The binder covers a helix and the loop leading into it on the surface of YdaS, a Cro-superfamily DNA-binding transcriptional regulator from Sphingomonas. All structures and binding outcomes here are computed predictions, not laboratory measurements.

Target sequence: MGIETQLDSPLARAVRLAGSQSAFARLVGRSQATVYTWLSQGKLLPAELVLAVEAATGVSRNDLRPDLYPRESAASTAGLEVAR

Starting design, a 93-residue minibinder: SPEERRRRYRREAEEFLEVMREKVRRGEMTEGDTRAFINVVRDFFEQAKRRPELREDFREVRREFREVWRGIPPSRRDRREYDRLMREVDRFL

From binder helix 1, E12 hydrogen-bonds to target S31, while F16, V19 and M20 together cover target A33, Y36 and Q41. From helix 2, D33 and A36 meet target Y36, and V40 and F44 rest against target A33. Substitutions are always in the binder, and each variant is built from and compared with the parent, the best design so far.

## Variant 1

Problem: Would G32A/F44A leave the binder binding the target any differently from the parent?

Solution: Yes, it is predicted to bind more strongly. In helix 2, A32 only grazes the target's N-terminus, much as glycine did, while A44 gives up phenylalanine's contact with target A33. Elsewhere, binder E12 settles against target T34, and binder D43 gains packing and a backbone hydrogen bond at target Q32. Alanine may steady the helix, or removing the ring may allow closer seating. G32A/F44A becomes the parent.

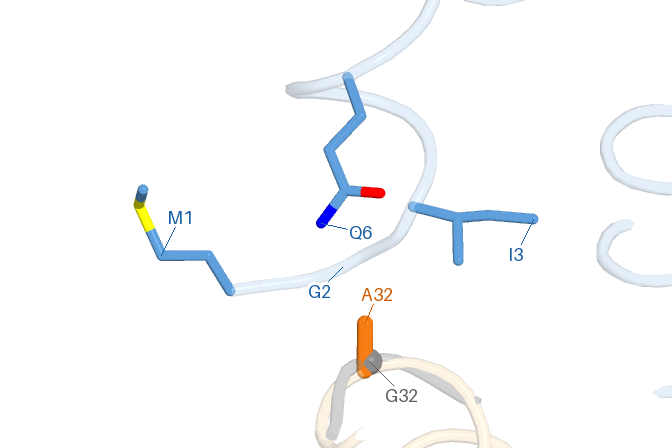
G32A with target M1, G2, I3 and Q6, showing the old side chain in gray, the new in orange and target residues in blue. In every panel, a dashed line is a polar contact in that particular model; the text follows the consensus of the predictions, so the two can differ.

## Variant 2

Problem: What's the likely effect of F45L/P73R?

Solution: Predicted binding hardly changes. Neither binder position 45, in helix 2, nor 73, in a loop, has a lasting target contact before or after. The parent stays.

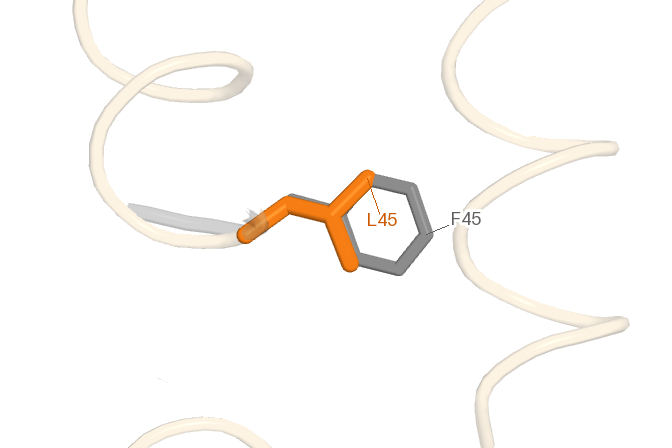
F45L, with no target residue near enough to draw.

## Variant 3

Problem: Would R8K/D43T disrupt binding to the target?

Solution: Yes, modelled binding is severely disrupted, with no reliable placement of the binder. Lysine keeps helix 1's positive charge near target R30. Threonine, branched and uncharged, may fail to reproduce binder D43's hydrogen bond to the target Q32 backbone, though either substitution could be responsible.

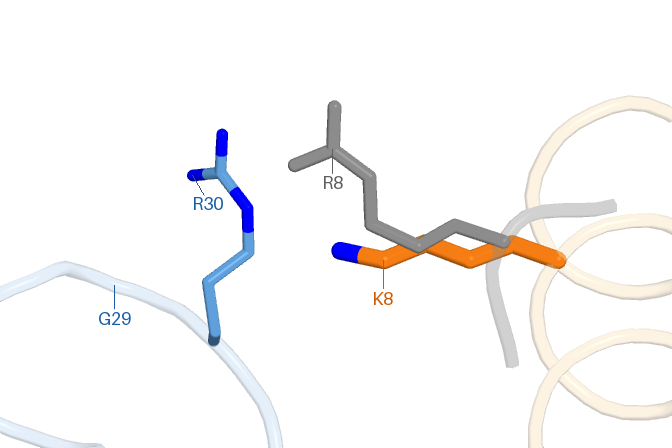
R8K with target G29 and R30.

## Variant 4

Problem: Does the binder bind the target better with A36Y/V40I?

Solution: No, it is predicted to bind far worse, and no dependable complex emerges. In the parent's helix 2, A36 lies against target Y36, and V40 against target Q32 and A33. Enlarging both side chains may overcrowd this face.

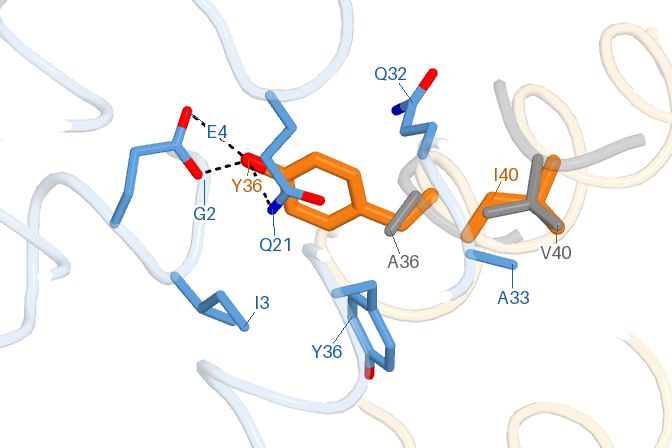
A36Y/V40I with target Q21, Q32, A33 and Y36.

## Variant 5

Problem: Should D33E/Q47K be considered a gain-of-binding variant?

Solution: No, computed binding falls sharply. In helix 2, the longer E33 touches target Y36 but loses aspartate's hydrogen bond to it. Binder K47 only brushes target S31, as glutamine did. The lost bond may matter, but so may the added positive charge.

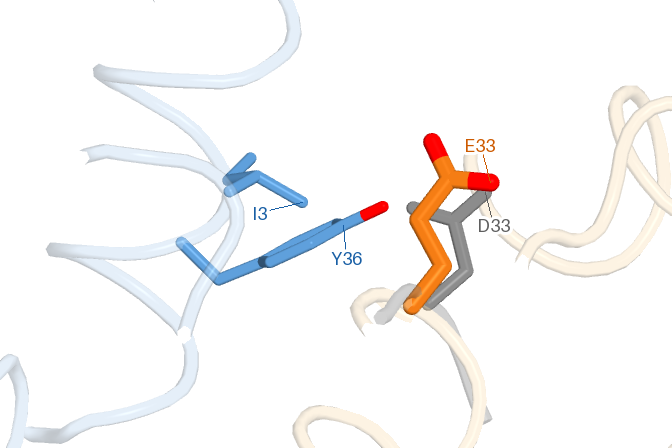
D33E with target I3 and Y36.

## Variant 6

Problem: Is binding to the target enhanced by R11E/A36D?

Solution: Yes, predicted binding is greatly enhanced. Where binder A36 met only target Y36, D36 also lies against target G2 and hydrogen-bonds to target Q21 and the I3 backbone. These bonds plausibly outweigh repulsion from nearby target E4.

Elsewhere, binder E15 gains a salt bridge to target K43, binder K23 a hydrogen bond to target Y36, and binder A32 packing against target I3. Position 11 in helix 1 makes no stable contact either way, so A36D is the likelier cause, although it is not tested alone. This variant becomes the parent.

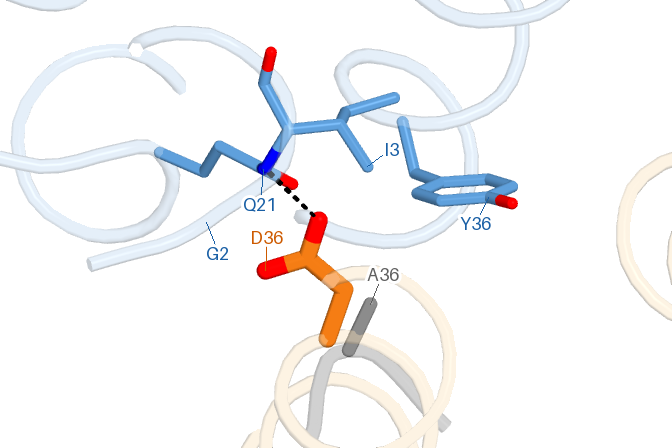
A36D with target G2, I3, Q21 and Y36.

## Variant 7

Problem: Would A32M/D33E bind the target any differently from the parent?

Solution: No, it is expected to bind much the same. Binder M32 reaches target G2 and Q6 as well as I3. Binder E33 touches target I3 and this time keeps the hydrogen bond to target Y36, although binder K23 loses its own. Glutamate thus seems tolerable when that bond survives. The parent is retained.

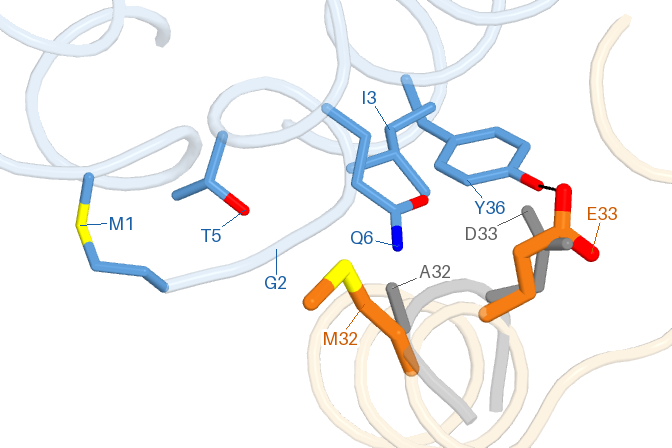
A32M/D33E with target G2, I3, Q6 and Y36.

## Variant 8

Problem: What's the likely effect of D36S/V40M?

Solution: A large loss of binding is predicted, and the binder's placement becomes uncertain. Serine is probably too short to bridge target I3 and Q21 as binder D36 does, and methionine may crowd valine's spot against target Q32 and A33.

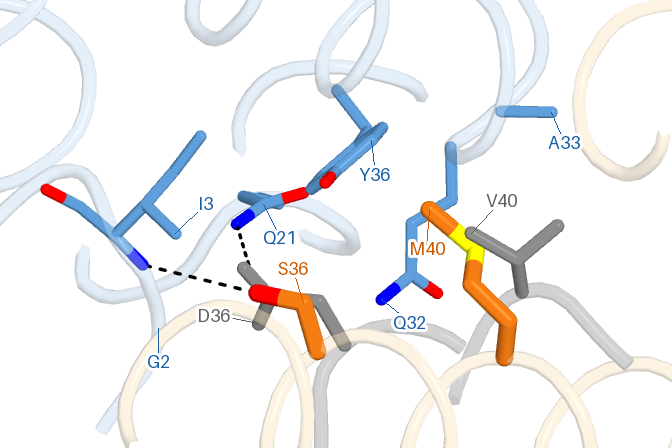
D36S/V40M with target I3, Q21, Q32, A33 and Y36.

## Variant 9

Problem: Would T30H/R35W disrupt binding to the target?

Solution: No, modelled binding looks undisturbed. Binder loop position 30 loses a glancing contact with target Q6. In helix 2, W35 lies against target M1, whose backbone the arginine hydrogen-bonded. This edge seems to accept either chemistry, and the parent stays.

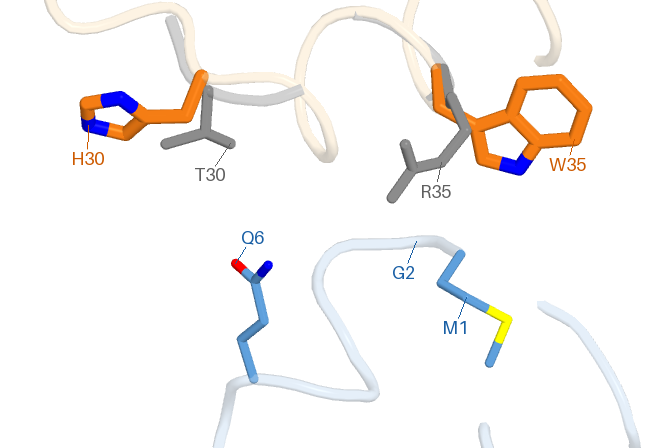
T30H/R35W with target M1, G2 and Q6.

## Variant 10

Problem: Does the binder bind the target better with E15H/D43F?

Solution: No, the prediction is far worse, and the binder docks differently. Binder position 15 leaves target T37 and K43 for L51, while position 43 leaves target Q32 for E48 and L49. Phenylalanine's side chain cannot make aspartate's hydrogen bond, and histidine cannot keep the salt bridge, which may explain the move.

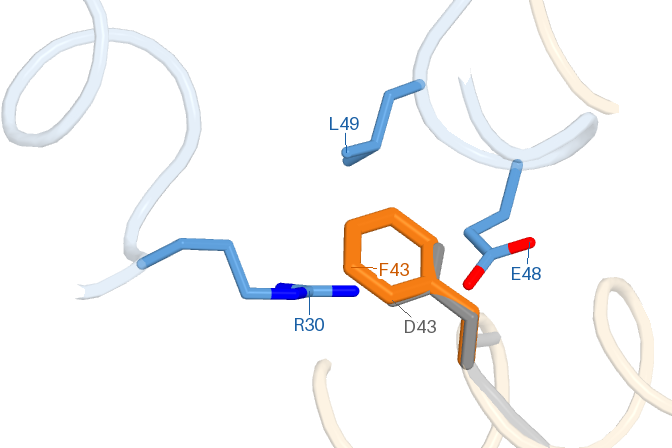
D43F with target R30, E48 and L49, the old binder overlaid on the new pose.

## Variant 11

Problem: Should F16L/D33F be considered a gain-of-binding variant?

Solution: No, it is predicted to lose binding strength. Binder L16 still covers target A33 and Y36, but binder F33 scarcely reaches that tyrosine and cannot hydrogen-bond to it. Binder K23 also loses its bond there, and binder E12 loses its bond to the target S31 backbone and its packing against T34. The missing polar contacts could account for the decline, as could the smaller leucine.

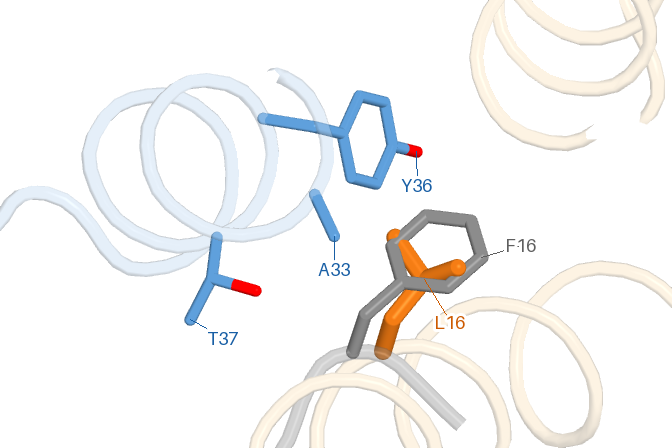
F16L with target A33, Y36 and T37.

## Variant 12

Problem: Is binding to the target enhanced by D33E/D36S?

Solution: No, computed binding is greatly diminished. Binder S36 keeps only the contact with target Y36, losing the hydrogen bonds to target I3 and Q21. Binder E33 and K23 fail to bond to target Y36, and binder A32 loses its packing against target I3. Both variants containing D36S fare badly, which suggests that the aspartate matters.

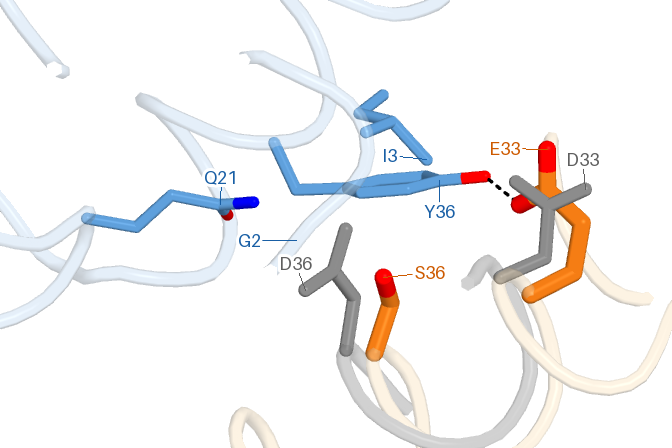
D33E/D36S with target G2, I3, Q21 and Y36.

## Variant 13

Problem: Would R8E/E15F change how the binder binds the target?

Solution: No, predicted strength is essentially the same. Binder E8 removes the like-charge pairing with target R30 but forms no lasting contact. Binder F15 still rests on target T37, without the salt bridge to K43, and binder E12 loses some contact with target S31 and T34. Relieved repulsion may offset these losses, or all may be minor. The parent stays.

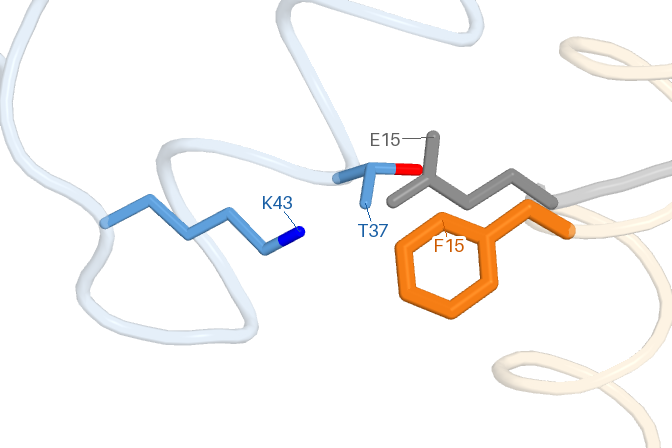
E15F with target T37 and K43.

## Variant 14

Problem: What's the likely effect of E12L/D33S?

Solution: A large loss of binding is expected, along with a different docking. Binder E12 hydrogen-bonds to target S31 and T34, whereas L12 sits against target Y36, L39 and S40, with a backbone bond to Q21. Binder S33 has no stable contact to replace aspartate's bond to target Y36. Removing polar anchors from both helices probably unseats the binder.

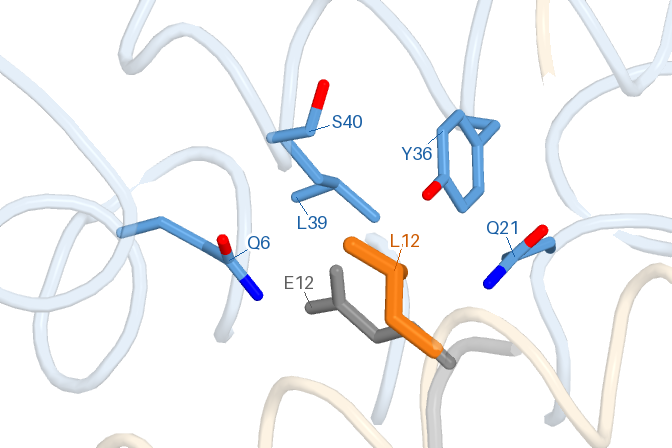
E12L with target Q21, Y36, L39 and S40, the old binder overlaid on the new pose.

## Variant 15

Problem: Would E11R/D43E disrupt binding to the target?

Solution: No, computed binding holds steady. Binder E43 preserves aspartate's packing and backbone bond at target Q32 and also reaches target S31. The restored binder R11 stays off the target, supporting A36D as the source of the gain in variant 6. Binder E15's salt bridge to target K43 disappears, again without evident cost. The parent is kept.

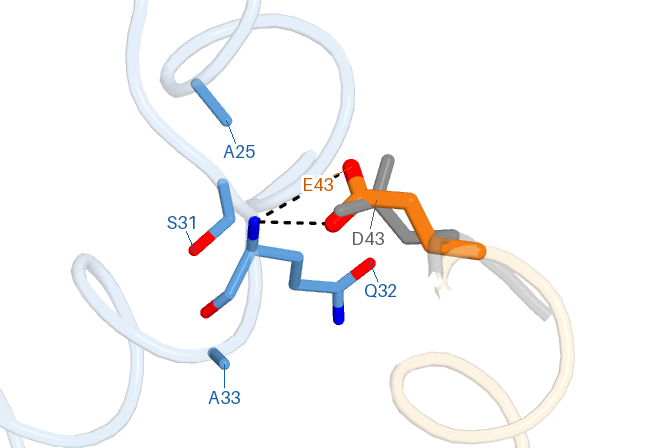
D43E with target S31, Q32 and A33.

## Variant 16

Problem: Does the binder bind the target better with M20I/D36P?

Solution: No, modelled binding is far worse. Binder I20 meets target Y36 as methionine did. Binder P36 touches target Q21 and Y36 but makes neither of aspartate's hydrogen bonds, and binder E12 and D43 lose their bonds to the target backbone. Proline lacks an amide hydrogen and may distort helix 2, spreading the damage.

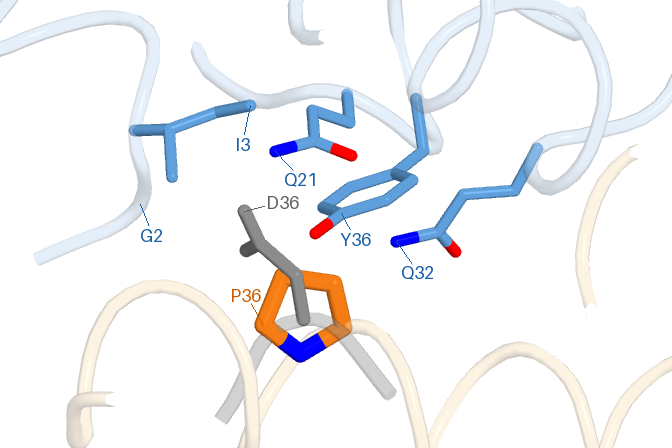
D36P with target I3, Q21, Q32 and Y36.

## Variant 17

Problem: Should R35K/Q47I be considered a gain-of-binding variant?

Solution: No, the predicted effect is neutral. Binder K35 loses arginine's hydrogen bond to the target M1 backbone, while binder I47 turns a faint contact with target S31 into packing. These peripheral changes may cancel or simply matter little. The parent stays.

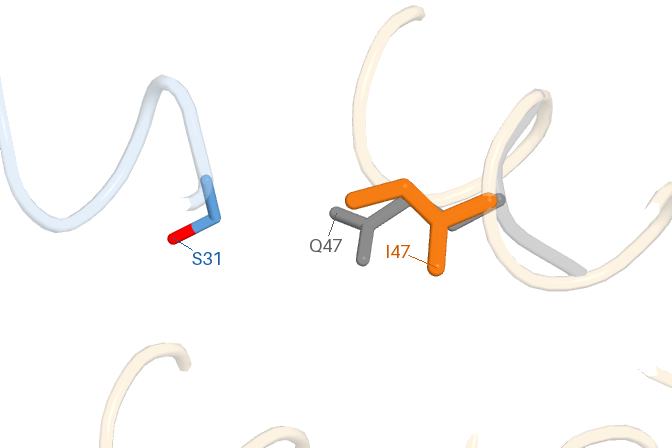
Q47I with target S31.

## What the target wants

The best design is variant 6, which carries R11E/G32A/A36D/F44A and is predicted to bind far more strongly than the start, in a confidently modelled complex.

Final sequence: SPEERRRRYREEAEEFLEVMREKVRRGEMTEADTRDFINVVRDAFEQAKRRPELREDFREVRREFREVWRGIPPSRRDRREYDRLMREVDRFL

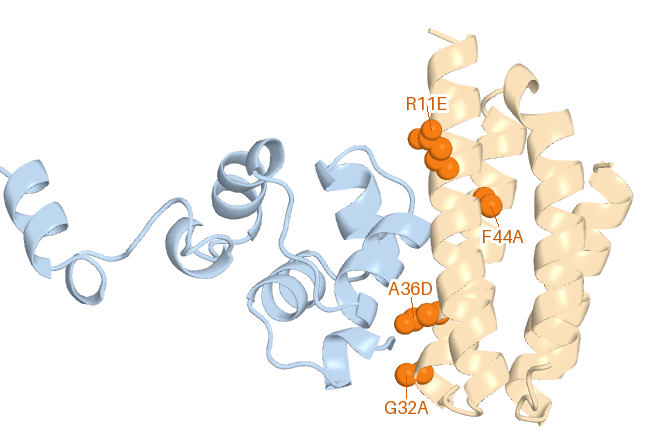
The whole final complex, with the target pale blue, the binder pale orange and side chains that differ from the start as orange spheres.

The predictions favor a compact hydrophobic center ringed by hydrogen-bonding carboxylates. Binder F16, V19, M20 and V40 supply the center, covering target Q32, A33, Y36 and Q41. Around it, the favored binder has aspartate at 36 for target Q21 and the I3 backbone, and glutamate at 12 for target S31 and T34. Either acid at 43 can reach the target Q32 backbone. Position 33 appears to need a hydrogen bond to target Y36, which aspartate makes more dependably than glutamate. Because substitutions come in pairs, these assignments remain inferences.

Alanines at binder positions 32 and 44 are favored together, and positions 11, 30, 35, 45 and 73 look permissive. The salt bridge to target K43 seems dispensable. The predictions argue against added bulk at binder positions 36 and 40 together, against serine or proline at 36, and against trading the carboxylates at 12, 33 or 43 for hydrophobic or small neutral side chains.